A histidine sits on a strand of our target, with two more histidines in the same neighbourhood. Its ring can donate a hydrogen bond, accept one, or lie against another ring. The target is a CHRD domain-containing protein from an Alphaproteobacteria bacterium, possibly just one domain of it.

Here is its sequence: MRQTALALGILACGLASGCMPMQMGSVNLGGTLNGASEVPPTRSVGTGSASAVLTSQIRTLTYTVQYSGLTGPATAAHFHCPADPGANAGVAVPINGNLASPIQGSATLGDSQIQDFLNNKCYVNIHTQAYPGGEIRGQMMRMQ

And here is our starting binder, a 112-residue nanobody: EVQLVESGGGLVQAGGSLRLSCVASGITISDNELAWYRQPPGNERDWVATIYGSDTKYADSVKGRFTVSRDNAKNTLYLQMNSLEPEDTATYYCWDYNSEIWGQGTLVTVSS

Modelled complex:
């Protein structure tokens, strides 16, 4: 019975990368959330971090958002696209369910949302009672 | 142009019930995430409840007493308020997270 070591058969990217072929459709995204990144900026001392995996072949974004130090309980959280840092966009992906840290979830994306995430045009933010427009925000940036 | 118009406020005795309505135009309620806020006299606006699709969230102070819902055919958001307490006295606003538009508010007064 012959071993199929053809996982190394991604010979073009090669032995140098060691990549598995099944991960070619996955993109890692990350961001740091703070009040200074909101528009308009907030004086919140809250901070957060977000990570997500975009699997374009199945149109799925899987995410985790951690935060601490907010002025009160989170009332909503969203991914907004398309926007660069310093600009606002409408809600692209609402974050459903429990908003206590850590927030974990997934969403099915449309084609334009996938492109926005791939182009670093999406941010995540967390809303609170004191900041109905958003308390802390972070741009979601491709890590690969 | 987005407009949100609240109604159904009034004077009610403690322990009573009211249902508030927020009629929307310029948006489709089923596509948007919406919330109820309230502003007690002389205070900041407080978050009450949020709805998106079948997902609902409530402030701890109203859990079990208040229910947010919608009627997509009437493009209307509702807040059912039961077991009202004097601390529930406020002007109630609806808020659309997508357009960031407030309604004009409807006053609820709960007498003891």

Numbering runs sequentially along each chain, without an antibody scheme. Every structure and outcome here is computed, and nothing is measured. The starting design, our first lead, cannot be placed on the target with confidence.

We begin with E33I in CDR1 and T50L in CDR2, after which the predicted affinity is lower. Both swaps make the binder greasier, but its placement remains uncertain, so we have no contacts to interpret.

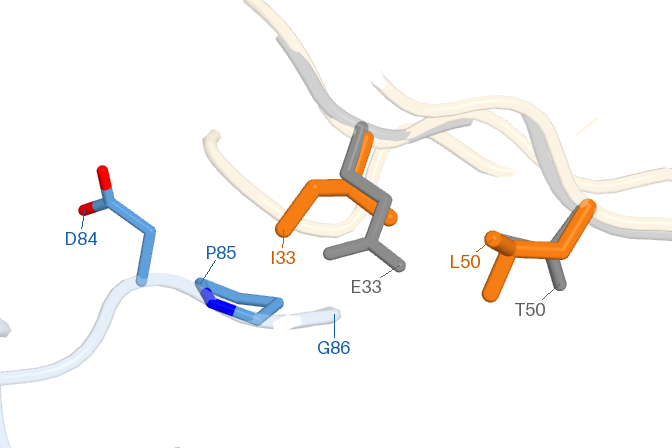
E33I and T50L near target Asp84, Pro85 and Gly86, with the old binder overlaid on the new pose; close-ups show old side chains in gray, new ones in orange and target residues in blue. Throughout, dashed lines are the polar contacts of just the one model drawn; a bond that most other predictions lack is treated as absent in the text.

With T50Q and K57N, both in CDR2, the binder is predicted to grip the target worse. Two amides replace a hydroxyl and a positive charge, again without a trustworthy pose.

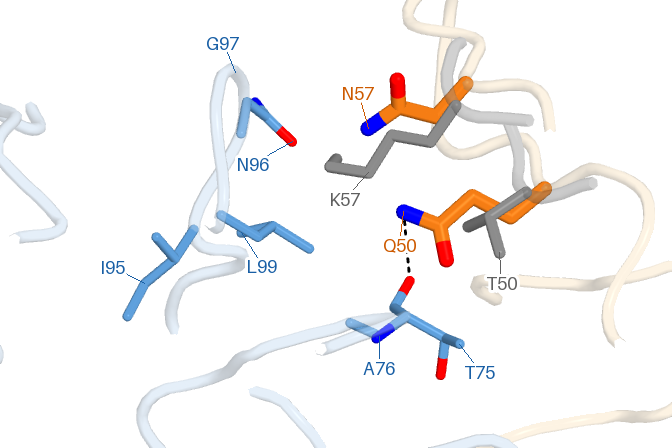
T50Q and K57N with target Thr75, Ile95, Asn96 and Leu99.

For E33G with Y52K in CDR2, the model reports impaired binding. This variant loses an acid and trades a ring for a flexible cation, and where it sits is still unresolved.

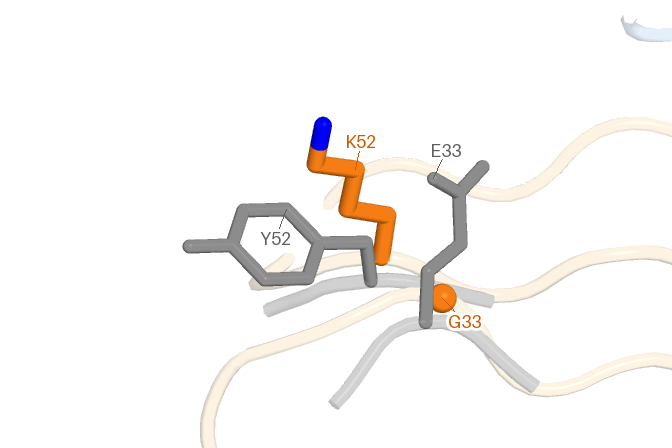
E33G and Y52K, with the old binder overlaid on the new pose and no target residue close enough to draw.

Pairing T50S with N98S in CDR3 seems, in the model, to help greatly. A credible pose appears: binder Ser98 hydrogen-bonds to the backbone of target Val91, while Ser50 just grazes target Thr75. Smaller side chains may allow a closer approach, though we cannot divide the credit. This becomes the current lead.

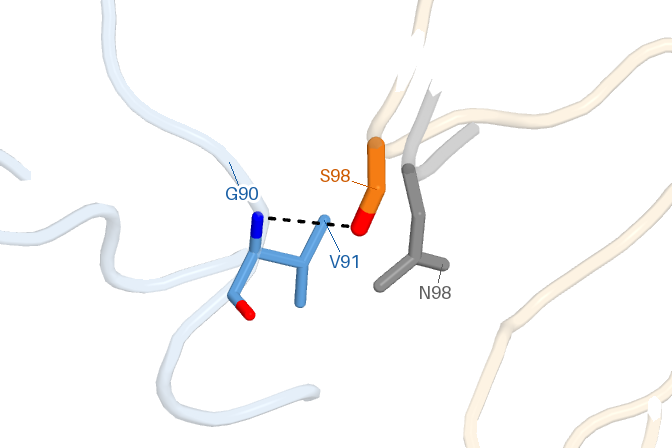
N98S with target Gly90 and Val91.

Per the model, binding after D55S and K57R in CDR2 moves sharply upward. Binder Asp55 rested against target Asn96, which the serine only brushes. Lys57 lay against target Leu99; arginine keeps that contact and adds hydrogen bonds to the backbone of target Ile95 and Gly97. Its branched tip offers several donors, a plausible advantage here, although neither swap is isolated. Both carry forward.

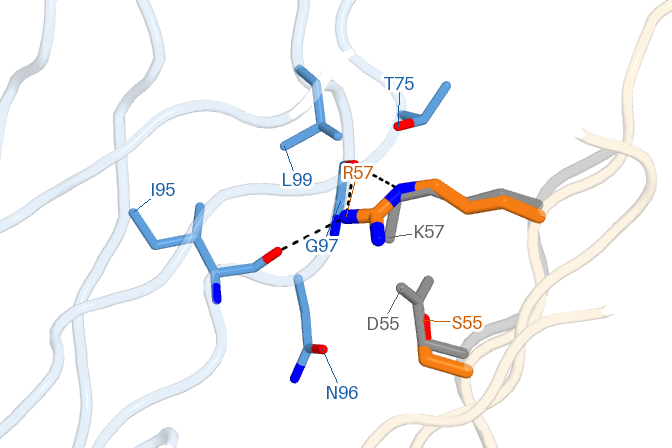
K57R and D55S with target Ile95, Asn96, Gly97 and Leu99.

Against the current lead, R57K with Y97W in CDR3 is predicted to make a far poorer binder. Arg57 gives up its branched tip, and binder Tyr97, which nestled against target Ala76, His78 and His127, becomes bulkier. The pose turns unreliable. Since lysine allowed a credible pose earlier, crowding by tryptophan is a reasonable suspect.

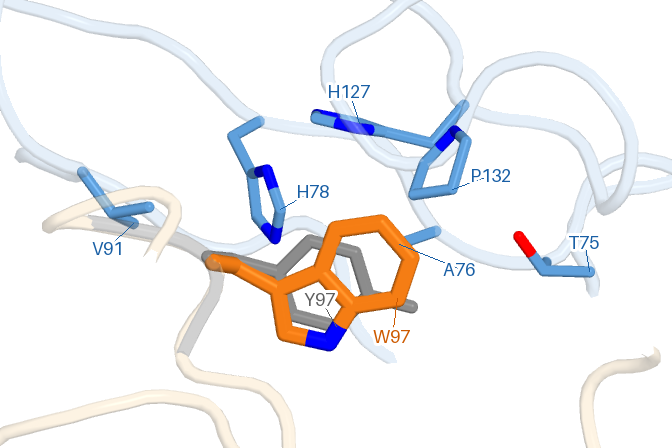
Y97W with target Ala76, His78 and His127, the variant overlaid on the earlier pose.

After S98D and E100D in CDR3, computed affinity is much lower. Binder Ser98 sat against target Gly90 and bonded to the Val91 backbone, while Glu100 only skimmed target Asn88 and Gly133. Now there is no dependable placement. Aspartate brings a charge and cannot donate a hydrogen bond as serine can, which may matter.

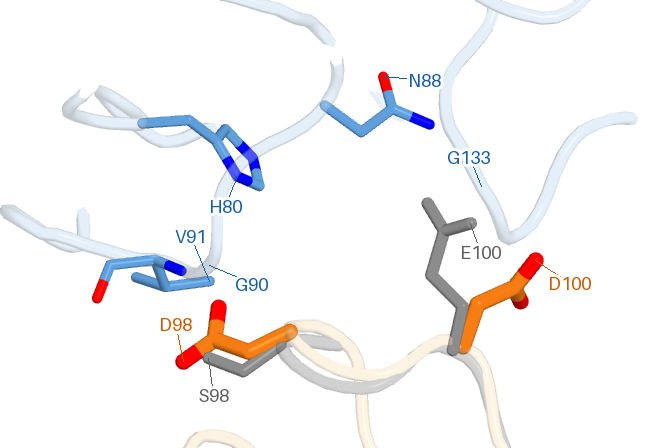
S98D and E100D with target Asn88, Gly90, Val91 and Gly133, the variant overlaid on the earlier pose.

With Y52R alone, the modelled grip is far worse. Binder Tyr52 leaned on target Pro94; arginine does too, and adds a hydrogen bond to target Asn96. The contacts don't explain the loss, and they warn us against trusting an extra hydrogen bond.

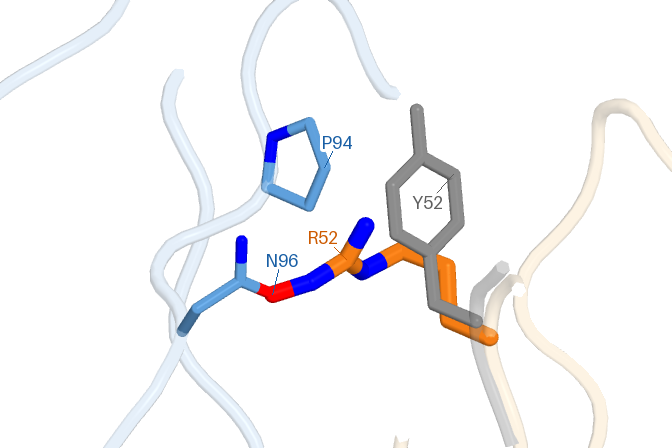
Y52R with target Pro94 and Asn96.

For Y97R, the model gives severely impaired binding. The ring that met target Ala76, His78 and His127 becomes a flexible, charged chain, and confidence in the pose goes. This single swap suggests that the histidine patch suits a flat aromatic partner better.

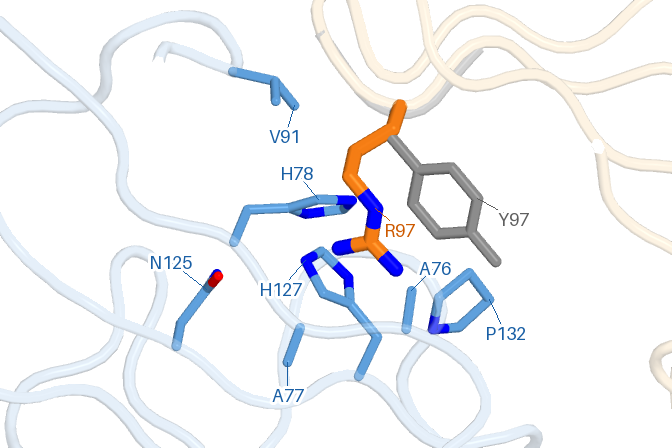
Y97R with target Ala76, His78 and His127, the variant overlaid on the earlier pose.

Combining Y52F and Y97F seems to hurt predicted binding badly. The tyrosines lay against target Pro94 and the histidine patch respectively. Each loses only its hydroxyl, yet the binder can no longer be placed reliably. Their former contacts don't tell us why.

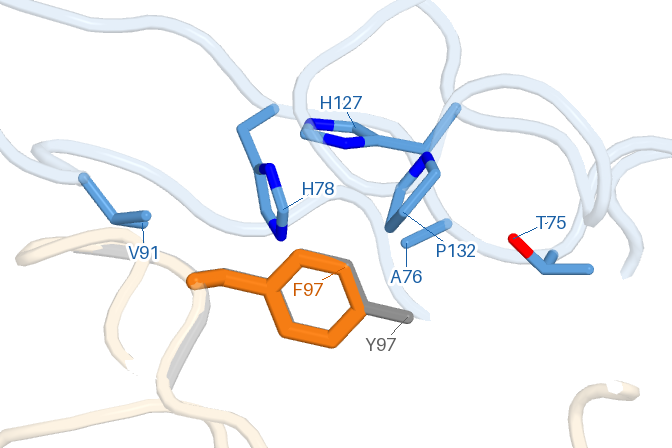
Y97F with target Ala76, His78 and His127.

After E33L and S98A, modelled binding moves steeply downward. Binder Glu33 hydrogen-bonded to target His78, and Ser98 to the target's Val91 backbone. Neither new side chain can hydrogen-bond, and no convincing pose remains. Either loss, or both, could be responsible.

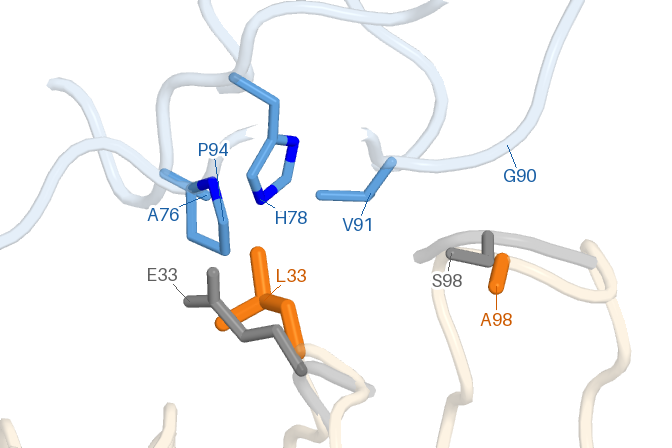
E33L and S98A with target His78, Gly90 and Val91, the variant overlaid on the earlier pose.

W95F with Y97Q, both in CDR3, is expected to leave a much poorer binder. Trp95 covered target Pro132, and Tyr97 the histidine patch. One ring shrinks, the other disappears, and the placement becomes doubtful. Proline pairs well with aromatic faces, so lost ring surface may cost us at both spots.

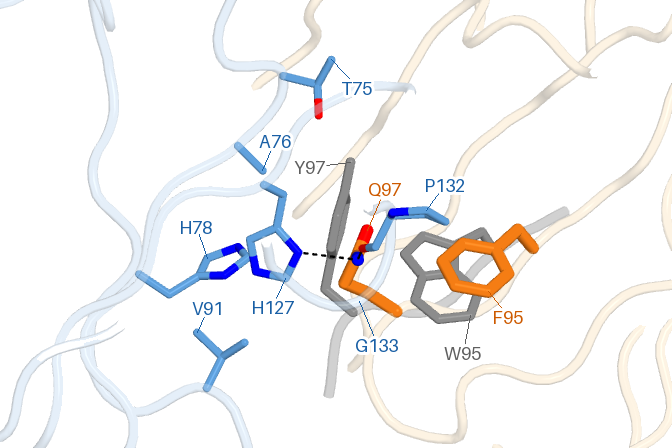
Y97Q and W95F with target Ala76, His78, His127 and Pro132.

After E33Y and R57Y, the predicted affinity is lower. The binder adopts a different pose, leaving behind Glu33's bond to target His78 and Arg57's hold on the Ile95 to Leu99 loop. Tyr33 now lies against target Met141 and Met143 and bonds to the Arg142 backbone. Tyr57 meets target Arg142 and Met143 and bonds to the Gln144 backbone. These contacts at the target's tail apparently don't make up for the old ones.

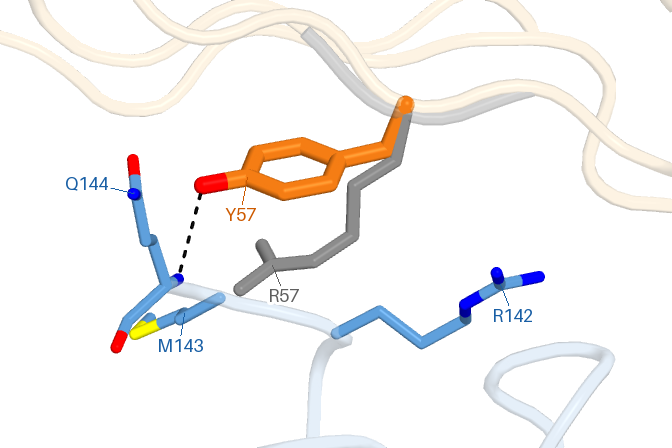
R57Y with target Arg142, Met143 and Gln144, the old binder overlaid on the new pose.

With Y52F and R57H, the binder is predicted to hold on far worse. Phe52 keeps the contact with target Pro94. His57 touches target Gly97 and Leu99 but makes neither of arginine's backbone bonds, a likely cost. Elsewhere, binder Glu33 and Ser55 settle against target His78 and Asn96, while framework Tyr37 and Trp47 lose their packing with target Pro132 and Gln129.

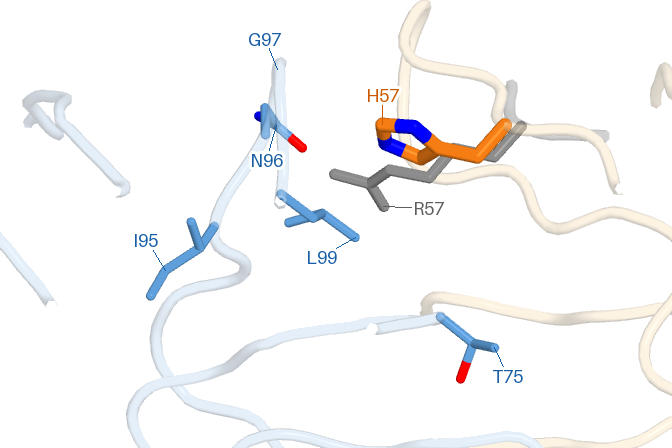
R57H with target Ile95, Gly97 and Leu99.

For Y52S, the model reports improved binding. Position 52 gives up its contact with target Pro94 and hydrogen-bonds to target Asn96. Binder Glu33 and Ser55 again settle against His78 and Asn96, this time with the framework contacts intact. Arginine also reached Asn96, so serine's advantage may be doing it with little bulk and no charge. This is the new lead.

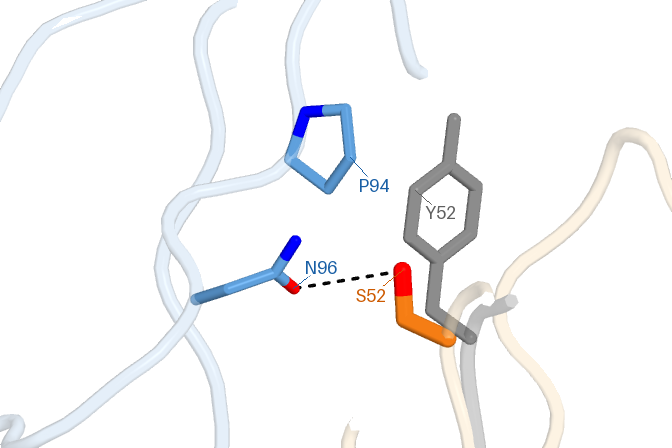
Y52S with target Pro94 and Asn96.

S52D with S98T seems to hurt greatly in the model. Binder Asp52 touches target Pro94 but loses the bond to Asn96. Thr98 only grazes target Gly90 and Val91, without serine's backbone bond, and binder Tyr37 comes off target Pro132. Perhaps the added charge or the extra methyl disturbs a close fit.

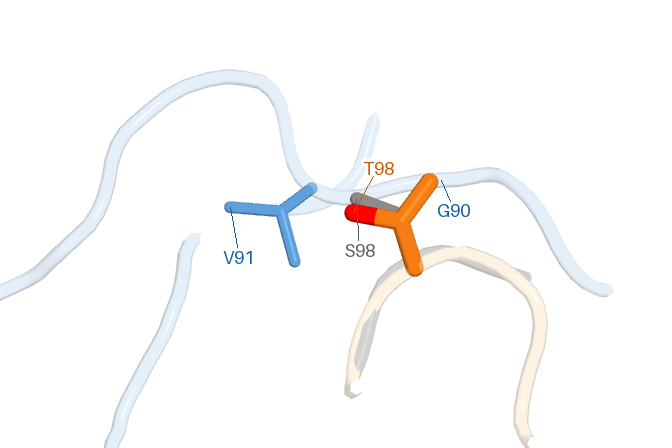
S98T with target Gly90 and Val91.

When R57K and Y97W go onto the lead carrying Ser52, predicted binding moves far downward. Arg57's hold on the target loop and Tyr97's fit against the histidines once more give way to an uncertain pose. Serine at 52 does not rescue this pair.

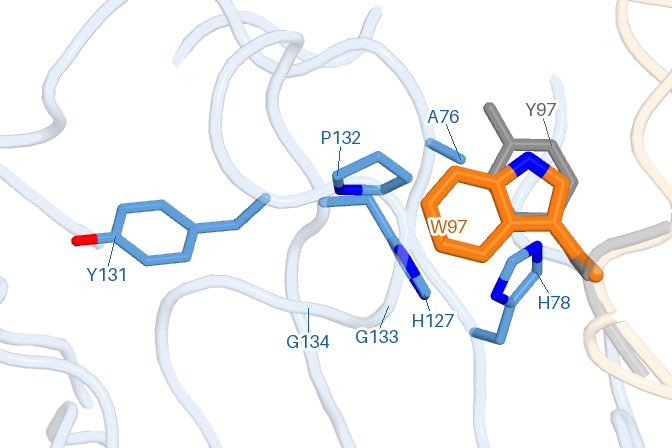
Y97W with target Ala76, His78 and His127, the variant overlaid on the earlier pose.

Our best design therefore carries T50S, Y52S, D55S, K57R and N98S. It is predicted to bind far better than the start, with a confidently modelled interface.

Its sequence is: EVQLVESGGGLVQAGGSLRLSCVASGITISDNELAWYRQPPGNERDWVASISGSSTRYADSVKGRFTVSRDNAKNTLYLQMNSLEPEDTATYYCWDYSSEIWGQGTLVTVSS

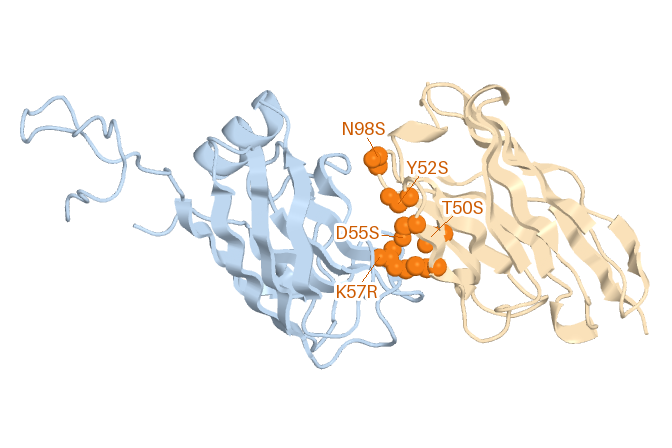
The final complex, with the target in pale blue, the binder in pale orange and side chains that differ from the start as orange spheres.

So what does this target want? At its histidines, the predictions favor binder Tyr97 against Ala76, His78 and His127, with Glu33 hydrogen-bonding to His78. Along the target's loops, they favor Arg57 bonding to the backbone of Ile95 and Gly97, and small, neutral serines: Ser52 and Ser55 at Asn96, and Ser98 at Gly90 and Val91. Target Pro132 gathers the binder's aromatic Tyr37, Trp95 and Trp102, while framework Asp46 and Trp47 hold target Gln129, though the framework is never varied.

The predictions argue against arginine at 52 or 97, each tested alone. Less certainly, because the swaps come in pairs, they discourage other rings or glutamine at 97, aspartate at 52, a smaller ring at 95, and replacing Glu33, Arg57 or Ser98, even with a close chemical relative.